Recognition of ribosomal protein eL33 by an antibody Fv

The surface that this antibody covers on eL33, a large ribosomal subunit protein from the Asgard archaea, consists of several strands and their neighboring loops. It mixes small hydrophobic side chains with lysines, arginines and exposed backbone. The structures described here are computed rather than measured, so every effect on binding is a prediction.

Target sequence: MSNNEVLKGRKGVVTSYRRGKHKQHTNQVLLKFNEIDSRSAASTLIGRRVQWTSPKGNGIQGKIVGLHGNNGVVRASFRRNLPGQAIGTGVKLK

Starting antibody: VH: QVQLQESGPGLVKPSETLSLTCAVSGYSISSFAASGWIRQPPGKGLEWIGSIFQLGITLYNPSLKSRVTISVDTSKNQFSLKLSSVTAADTAVYYCAGLLRGERKLQNWGQGTLVTVSS VL: QSVLTQPPSVSAAPGQKVTISCSGSSSNIGRFYVSWYQQLPGTAPKRLIYDNNKRASGIPDRFSGSKSGTSATLGITGLQTGDEADYYCGTLDSSGSRVFGGGTKLEIK

The two are predicted to dock like this:
Amino acid sequence: MSNNEVLKGRKGVVTSYRRGKHKQHTNQVLLKFNEIDSRSAASTLIGRRVQWTSPKGNGIQGKIVGLHGNNGVVRASFRRNLPGQAIGTGVKLK
Amino acid sequence: QVQLQESGPGLVKPSETLSLTCAVSGYSISSFAASGWIRQPPGKGLEWIGSIFQLGITLYNPSLKSRVTISVDTSKNQFSLKLSSVTAADTAVYYCAGLLRGERKLQNWGQGTLVTVSS
Amino acid sequence: QSVLTQPPSVSAAPGQKVTISCSGSSSNIGRFYVSWYQQLPGTAPKRLIYDNNKRASGIPDRFSGSKSGTSATLGITGLQTGDEADYYCGTLDSSGSRVFGGGTKLEIK
Repeated sequence: MSNNEVLKGRKGVVTSYRRGKHKQHTNQVLLKFNEIDSRSAASTLIGRRVQWTSPKGNGIQGKIVGLHGNNGVVRASFRRNLPGQAIGTGVKLK
Repeated sequence: QVQLQESGPGLVKPSETLSLTCAVSGYSISSFAASGWIRQPPGKGLEWIGSIFQLGITLYNPSLKSRVTISVDTSKNQFSLKLSSVTAADTAVYYCAGLLRGERKLQNWGQGTLVTVSS
Repeated sequence: QSVLTQPPSVSAAPGQKVTISCSGSSSNIGRFYVSWYQQLPGTAPKRLIYDNNKRASGIPDRFSGSKSGTSATLGITGLQTGDEADYYCGTLDSSGSRVFGGGTKLEIK
């Protein structure tokens, strides 16, 4: 089983927002994925696509663009802004 | 109205495991955006211990990570803290807290419970 | 020792205004939202301000928050004796931890 296949579908959550930037169309958010608990493990996620799914089932695609801290938290940029109340909501790796 | 209440032993011996439960009433714990634990040594400031999110995903304070487990029991509407290998430095008031989903301006804390680590 | 620096205490007379500062860095306050908490004697902390400058539910408008660069400020106007408490700022830091300032005791004289 390839590393990509092991990670596909891995569940994560939105843990926090970065402070809003001047750019209107993007906010970066922090994500934490199940069983990704170190910076080195999190680094393998850089560049992978993620999907956020609203309670209604609507999907917004994003991409992991960086790391945050040493506990496996990653930073992602989504194609559209997530709702302002997305903390605690789920994401999946693609 | 949402209420959180800590419970557990107020005295724990060194090297043992501190174990606390937070009982939630007036709201489903599965509807919290995040559930967490914060502690405060007597006369000192606040220290975040960790949080648990939907899907059982946890994030812990790096300085405590090797000794901390936070878990949820949705059937009992409770979440818990286990802190292993305690020392006198772990003596503190322990608070549980929840962030309601969809309510960024609400955060509910329990009353706190003092846990003393002593022989 | 806290990475967020607050003055240990401030004092003012009833009816006056006070500000409480919280100094951090580009890796915490400069990057993430700041919250403020009030802890009355013998009670649990209560969140006053979230998202830098938004009041939590039930918090009167004489409490305000602001953020500039790597510093945040809590403002309290029309001071009342019931405002005597410890005040904490909080945010994320570069280690992935949620962090609080060391606290500021407000004395009303």

Numbering is sequential along each chain and follows no antibody scheme. Antibody residues carry the prefix VH or VL, and all others belong to the target. At the outset, CDR-H2 lies over the strand from K11 to T15, CDR-L1 meets Y17, R18 and R19, and CDR-L3 reaches H68. Each design is made from the parent sequence, meaning the best so far, and is compared with it.

The first design combines VH F53L, VH I57P, VH Y60V and VL F32Y, and is predicted to impair binding severely. In the parent sequence, VH F53 rests on V13 and T15, VH I57 covers G12, V13, K32 and N34, VH Y60 hydrogen-bonds through its backbone to N71, and VL F32 lies against R18, L30 and H68. The variant cannot be placed reliably, so disrupted packing is only a plausible cause.

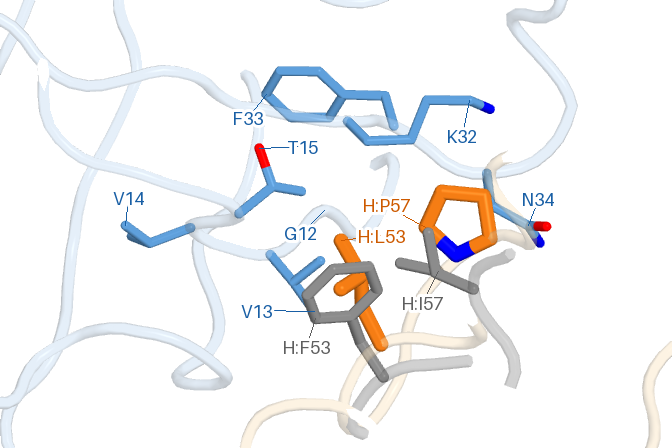
VH I57P and VH F53L laid onto the parent's pose near V13, T15, K32 and N34, with old side chains gray, new ones orange and target residues blue. Throughout, dashed lines are the polar contacts of just the one model drawn; the text follows the consensus of the predictions, so the two can differ.

VH Y60W, in CDR-H2, leaves predicted binding about the same. The hydrogen bond to N71 survives, as suits a contact made by the backbone. Elsewhere, VL Y33 loses its packing on Y17 and VL R98 its bond to the T15 backbone, at no evident net cost. The mutation is not kept.

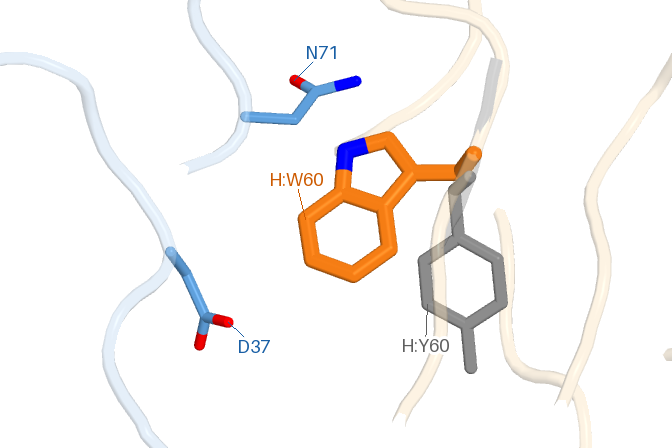
VH Y60W with target D37 and N71.

With VH L99M, VL R31K, VL G96F and VL R98S, the antibody is a poorer predicted binder. Beforehand, VL R31 packs against R18 and pairs backbones with R19, VL R98 bonds to T15, VH L99 grazes I87, and VL G96 skims H68 and G69. Phenylalanine might crowd that loop, but without a dependable model of the complex the cause stays open.

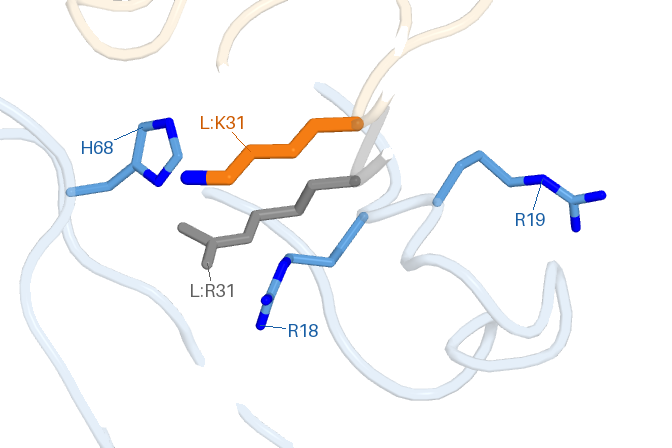
VL R31K with target R18, R19 and H68.

VL N52I, in CDR-L2, is predicted to improve binding. The asparagine hardly reaches R19, whereas isoleucine packs against it. Arginine has a hydrocarbon stem beneath its charged tip, and covering this probably explains the gain, which comes even though VH R104 no longer rests on Y17. The mutation joins the parent sequence.

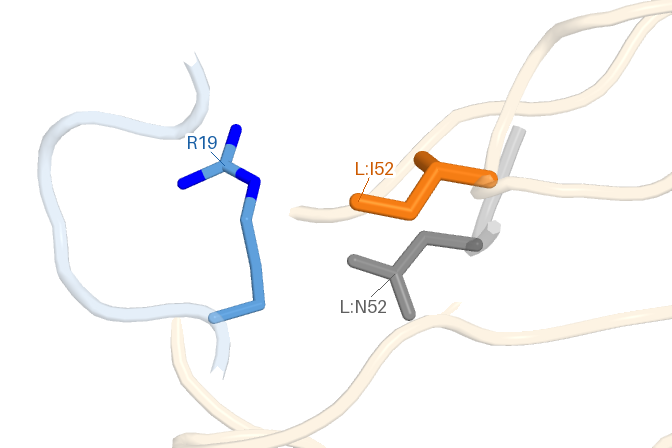
VL N52I with target R19.

A design carrying VH E103F, VL Y33D and VL S94R comes out behind in the prediction. VL Y33 lies against both Y17 and R19; the aspartate keeps R19 and forms a salt bridge with it, but gives up Y17. VL R94 adds a backbone hydrogen bond with G69, while VH position 103 has no lasting contact in either form. The new polar bonds may be too little compensation for the lost ring.

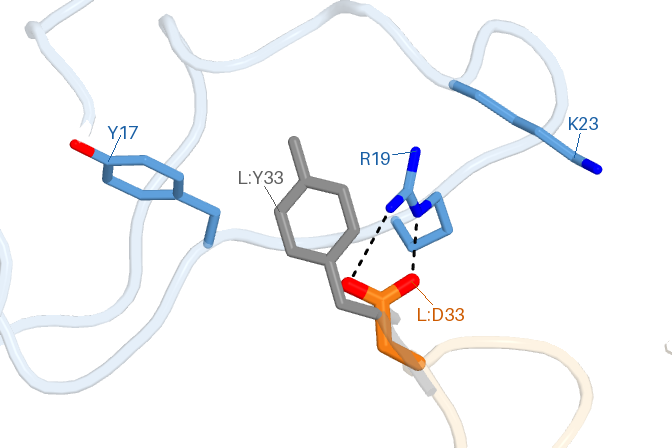
VL Y33D with target Y17, R19 and K23.

Together, VH F53M, VL D93E and VL R98P are expected to reduce affinity sharply. They replace the ring on V13 and T15, along with the CDR-L3 residues that hydrogen-bond to H68 and T15. No trustworthy bound arrangement emerges. Loss of the flat ring and proline's restriction of the loop are both reasonable suspects.

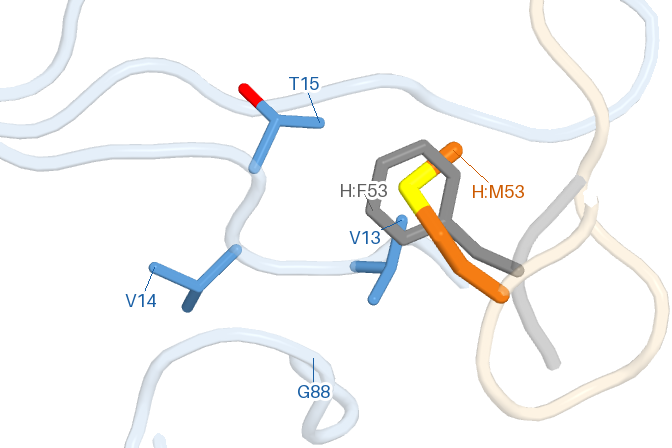
VH F53M with target V13, V14, T15 and G88.

The combination of VL F32I, VL Y33D and VL D93R is computed to be unfavorable. The CDR-L1 rings that covered Y17, R18, R19, L30 and H68 give way to side chains in only glancing contact, and VL R31 slips off R18. VL R93 retains the backbone bond to H68, and VL D51 gains a salt bridge with R19. Again, charge pairing appears unable to replace packing.

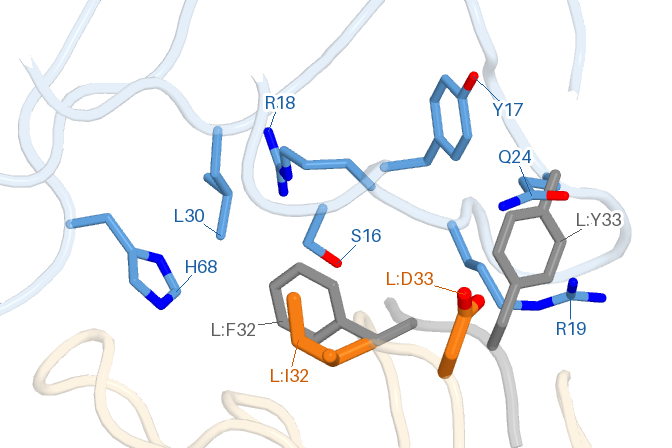
VL F32I and VL Y33D with target Y17, R18, R19, L30 and H68.

A design with VH E103P, VL F32M and VL S94G comes out ahead in the prediction. VL M32 holds on to R18, though not to L30 and H68. VL G94 pairs backbones with G69, which the serine only brushed. VH P103 makes no persistent contact but may reshape CDR-H3, where VH R101 now bonds to the G88 backbone. VH Y60 loses its bond to N71. No one mutation can take the credit, and all three enter the parent sequence.

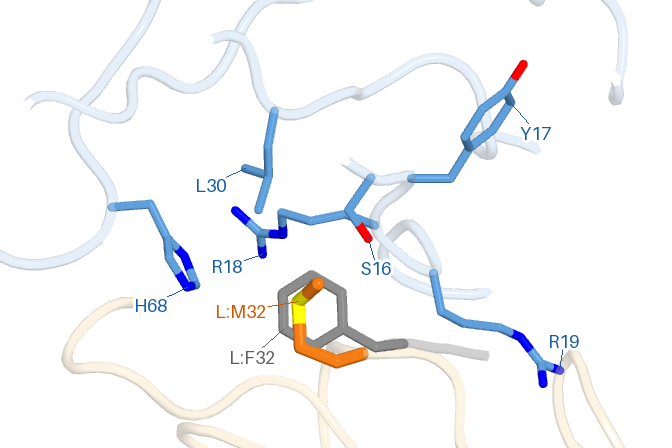
VL F32M with target R18, L30 and H68.

VH Y60G, VH L99M, VH R101I and VL R31K are jointly predicted to impair binding. Of the mutated residues, only VH R101 clearly changes its contacts, trading the bond to G88 for isoleucine's faint touch on Q85 and T89. Hydrogen bonds from VH Q54 to G88 and VH K65 to N71 also disappear, as does the packing of VH A33 on I87. This loosening of VH probably accounts for the result.

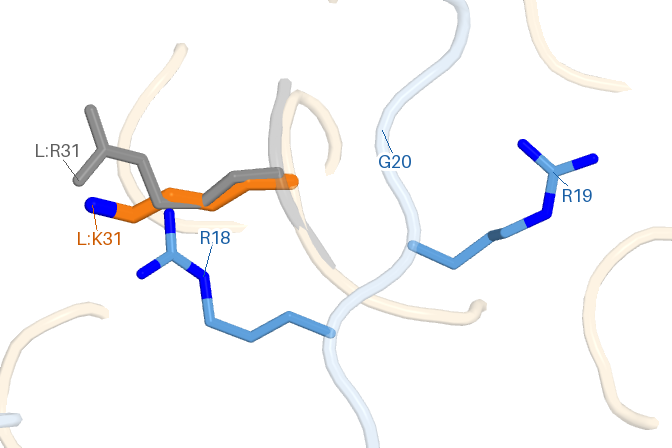
VL R31K with target R18, R19 and G20.

Introducing VH F53S, VH Y60Q, VH L99I and VL S95G gives a far poorer predicted binder. The last three positions have only marginal contacts in the parent sequence, so suspicion falls on VH F53S, since a small polar serine can hardly cover V13 and T15 as a ring does. The variant's position on the target is too uncertain to confirm this.

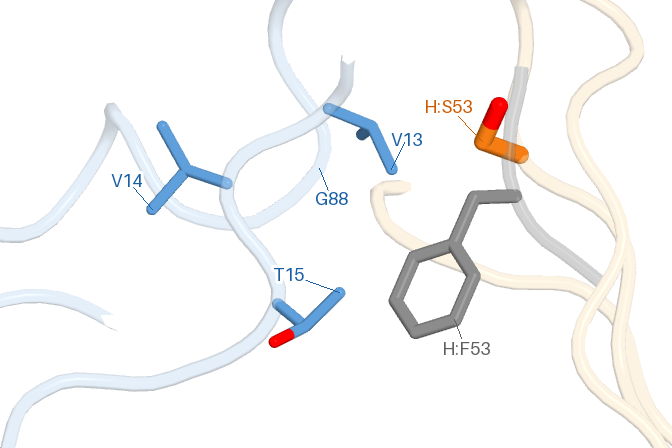
VH F53S with target V13, V14, T15 and G88.

VH I57T alone is expected to reduce affinity greatly. Threonine still meets V13 and K32 and even gains a hydrogen bond to N34, but it no longer packs against G12. The bond from VH Q54 to G88 and the packing of VL L92 on H68 also go. Both side chains branch at the beta carbon, which suggests that isoleucine's extra length and nonpolar surface are what matter.

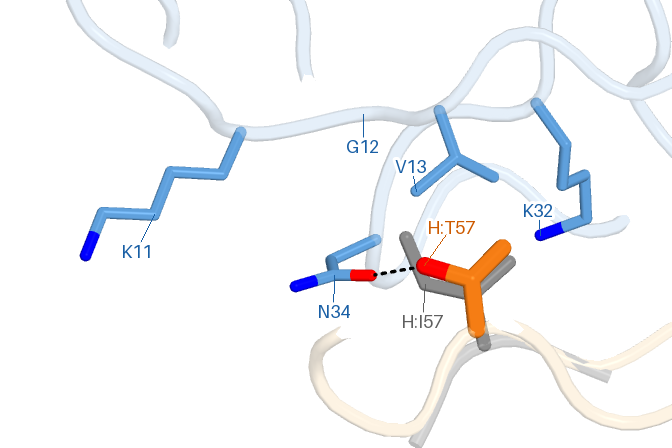
VH I57T with target G12, V13, K32 and N34.

The single mutation VL M32A is computed to be unfavorable. Methionine lies along R18, whereas alanine merely grazes R19, and VL L92 again loses its hold on H68. A methyl group seems too short to cover the arginine.

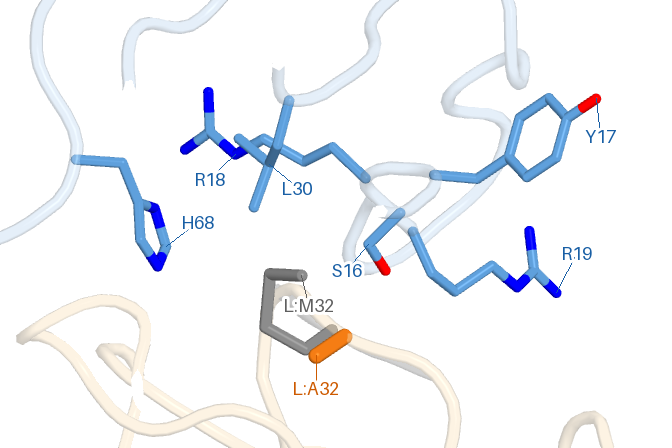
VL M32A with target R18, R19, L30 and H68.

The set VH F53Y, VL R31G, VL L92I and VL S95N is expected to enhance affinity. Tyrosine preserves the packing on V13 and T15. VL G31 keeps the backbone pairing with R19 while removing a positive charge beside R18, which probably relieves repulsion. VL N95 hydrogen-bonds to the N70 backbone, where serine made little contact, while VL I92 gives up H68 and only skims S16 and L30. VH Y60 regains its bond to N71, and VH R101 adds one to the I87 backbone. All four mutations pass into the parent sequence.

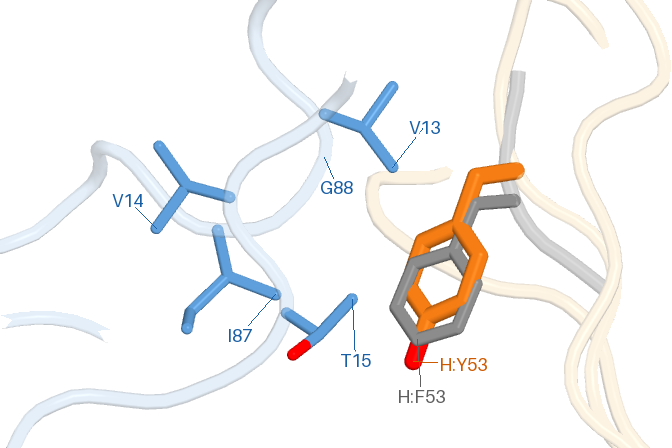
VH F53Y with target V13, T15, I87 and G88.

VH S35L, VH Y53F and VH L106E together come out about level in the prediction. Phenylalanine covers V13 and T15 as tyrosine does, and the other two positions stay essentially clear of the target. VH P103 gains packing on Q85, perhaps offsetting the contacts that VH Q54 loses with V13 and that VH L99 and VH R101 lose with I87. The parent sequence stands.

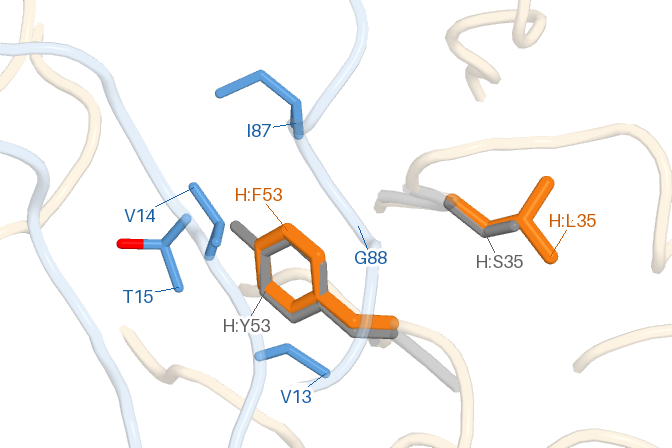
VH Y53F and VH S35L with target V13, T15 and I87.

Combining VH S35L and VH Y53F with VL R98T is computed to be roughly neutral. By now VL R98 scarcely reaches T15, so threonine has little to lose there. VH L59 and VH L99 cease to pack on V73 and I87, respectively, and VH Y60 loses its bond to N71; the contacts do not explain why this costs so little. These mutations are not retained.

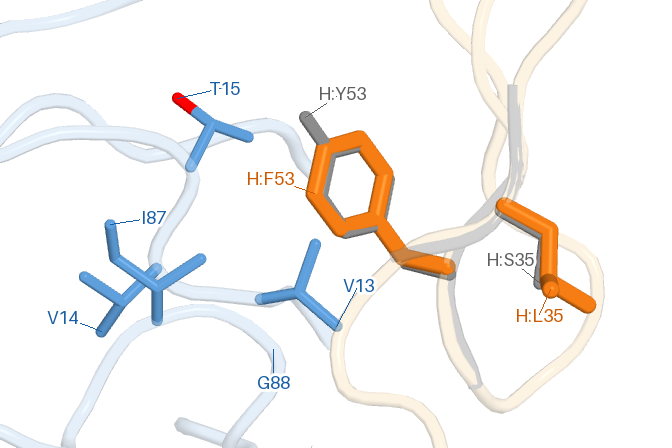
VH Y53F and VH S35L with target V13, V14, T15 and G88.

On its own, VH Y53F makes no appreciable difference to predicted binding. Either ring sits on V13 and T15, although with phenylalanine VH Q54 draws back from V13 and VH L99 from I87. The hydroxyl thus looks dispensable, and the earlier gain that included VH F53Y more likely comes from the accompanying VL mutations. Tyrosine stays in the parent sequence.

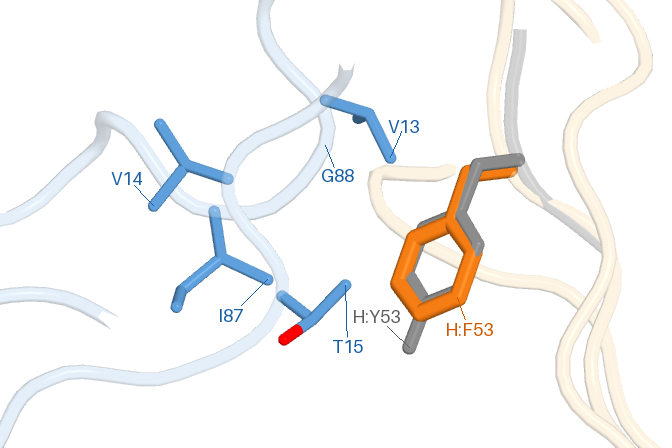
VH Y53F with target V13, T15, I87 and G88.

A design bearing VH A33M, VH G102Q, VL G31W and VL Y33W falls far behind in the prediction. VH M33 adds Q85 to its contact with I87, VL W31 spreads over R18, L30 and R75, and VH Q102 loses glycine's light touch on Q85. VL W33 bonds to S16 and keeps R19, but abandons Y17 and R18. New polar contacts form with Q85 and R19, while VH Q54 loses V13 and G88, and VH I57 loses N34. The added bulk may shift the antibody enough to unseat CDR-H2.

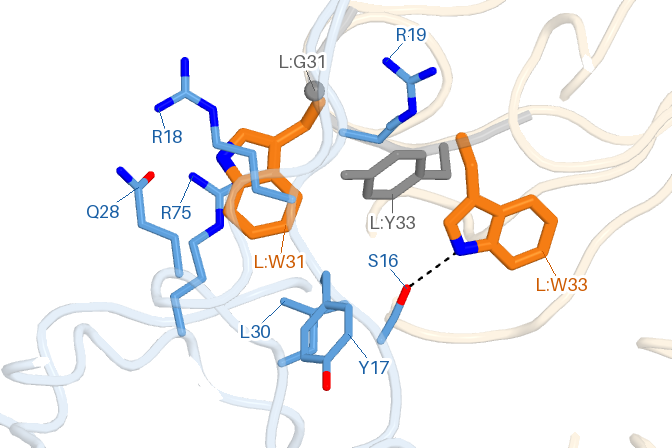
VL G31W and VL Y33W with target S16, Y17, R18, R19, L30 and R75.

The best design overall carries VH F53Y and VH E103P, together with VL R31G, VL F32M, VL N52I, VL L92I, VL S94G and VL S95N. It is a far better predicted binder than the starting antibody, and its interface is modeled with confidence.

Final sequence: VH: QVQLQESGPGLVKPSETLSLTCAVSGYSISSFAASGWIRQPPGKGLEWIGSIYQLGITLYNPSLKSRVTISVDTSKNQFSLKLSSVTAADTAVYYCAGLLRGPRKLQNWGQGTLVTVSS VL: QSVLTQPPSVSAAPGQKVTISCSGSSSNIGGMYVSWYQQLPGTAPKRLIYDINKRASGIPDRFSGSKSGTSATLGITGLQTGDEADYYCGTIDGNGSRVFGGGTKLEIK

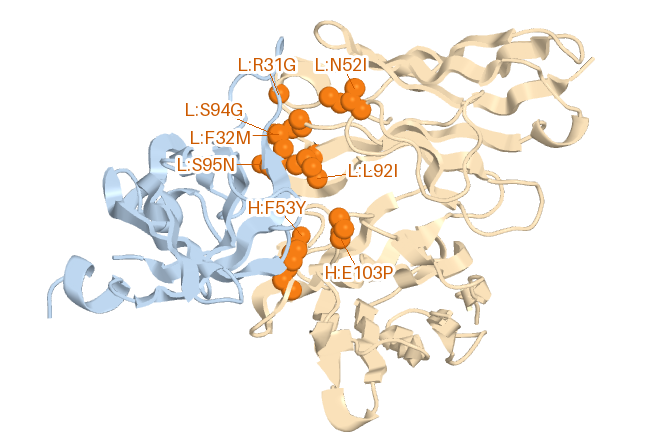
The whole final complex, with the target pale blue, the antibody pale orange and the side chains that differ from the start as orange spheres.

On the strands of this target, the predictions favor close nonpolar packing from CDR-H2: phenylalanine or tyrosine at VH 53 over V13 and T15, and isoleucine at VH 57 over G12, V13 and K32. Around R18 and R19, they favor uncharged side chains large enough to cover the arginines, namely methionine at VL 32, tyrosine at VL 33 and isoleucine at VL 52. Single mutations support the choices at VH 57, VL 32 and VL 52, whereas the need for a ring at VH 53 and for tyrosine at VL 33 is inferred from combined changes. On similarly shared evidence, the predictions favor glycine at VL 31 and hydrogen bonds to the target's backbone from VL G94, VL N95 and VH R101.

The predictions weigh against shortening the packing side chains or making them strongly polar, against loading CDR-L1 with tryptophans, and probably against a positive charge beside R18. In these models, a new salt bridge or hydrogen bond does not rescue a design that gives up its central packing.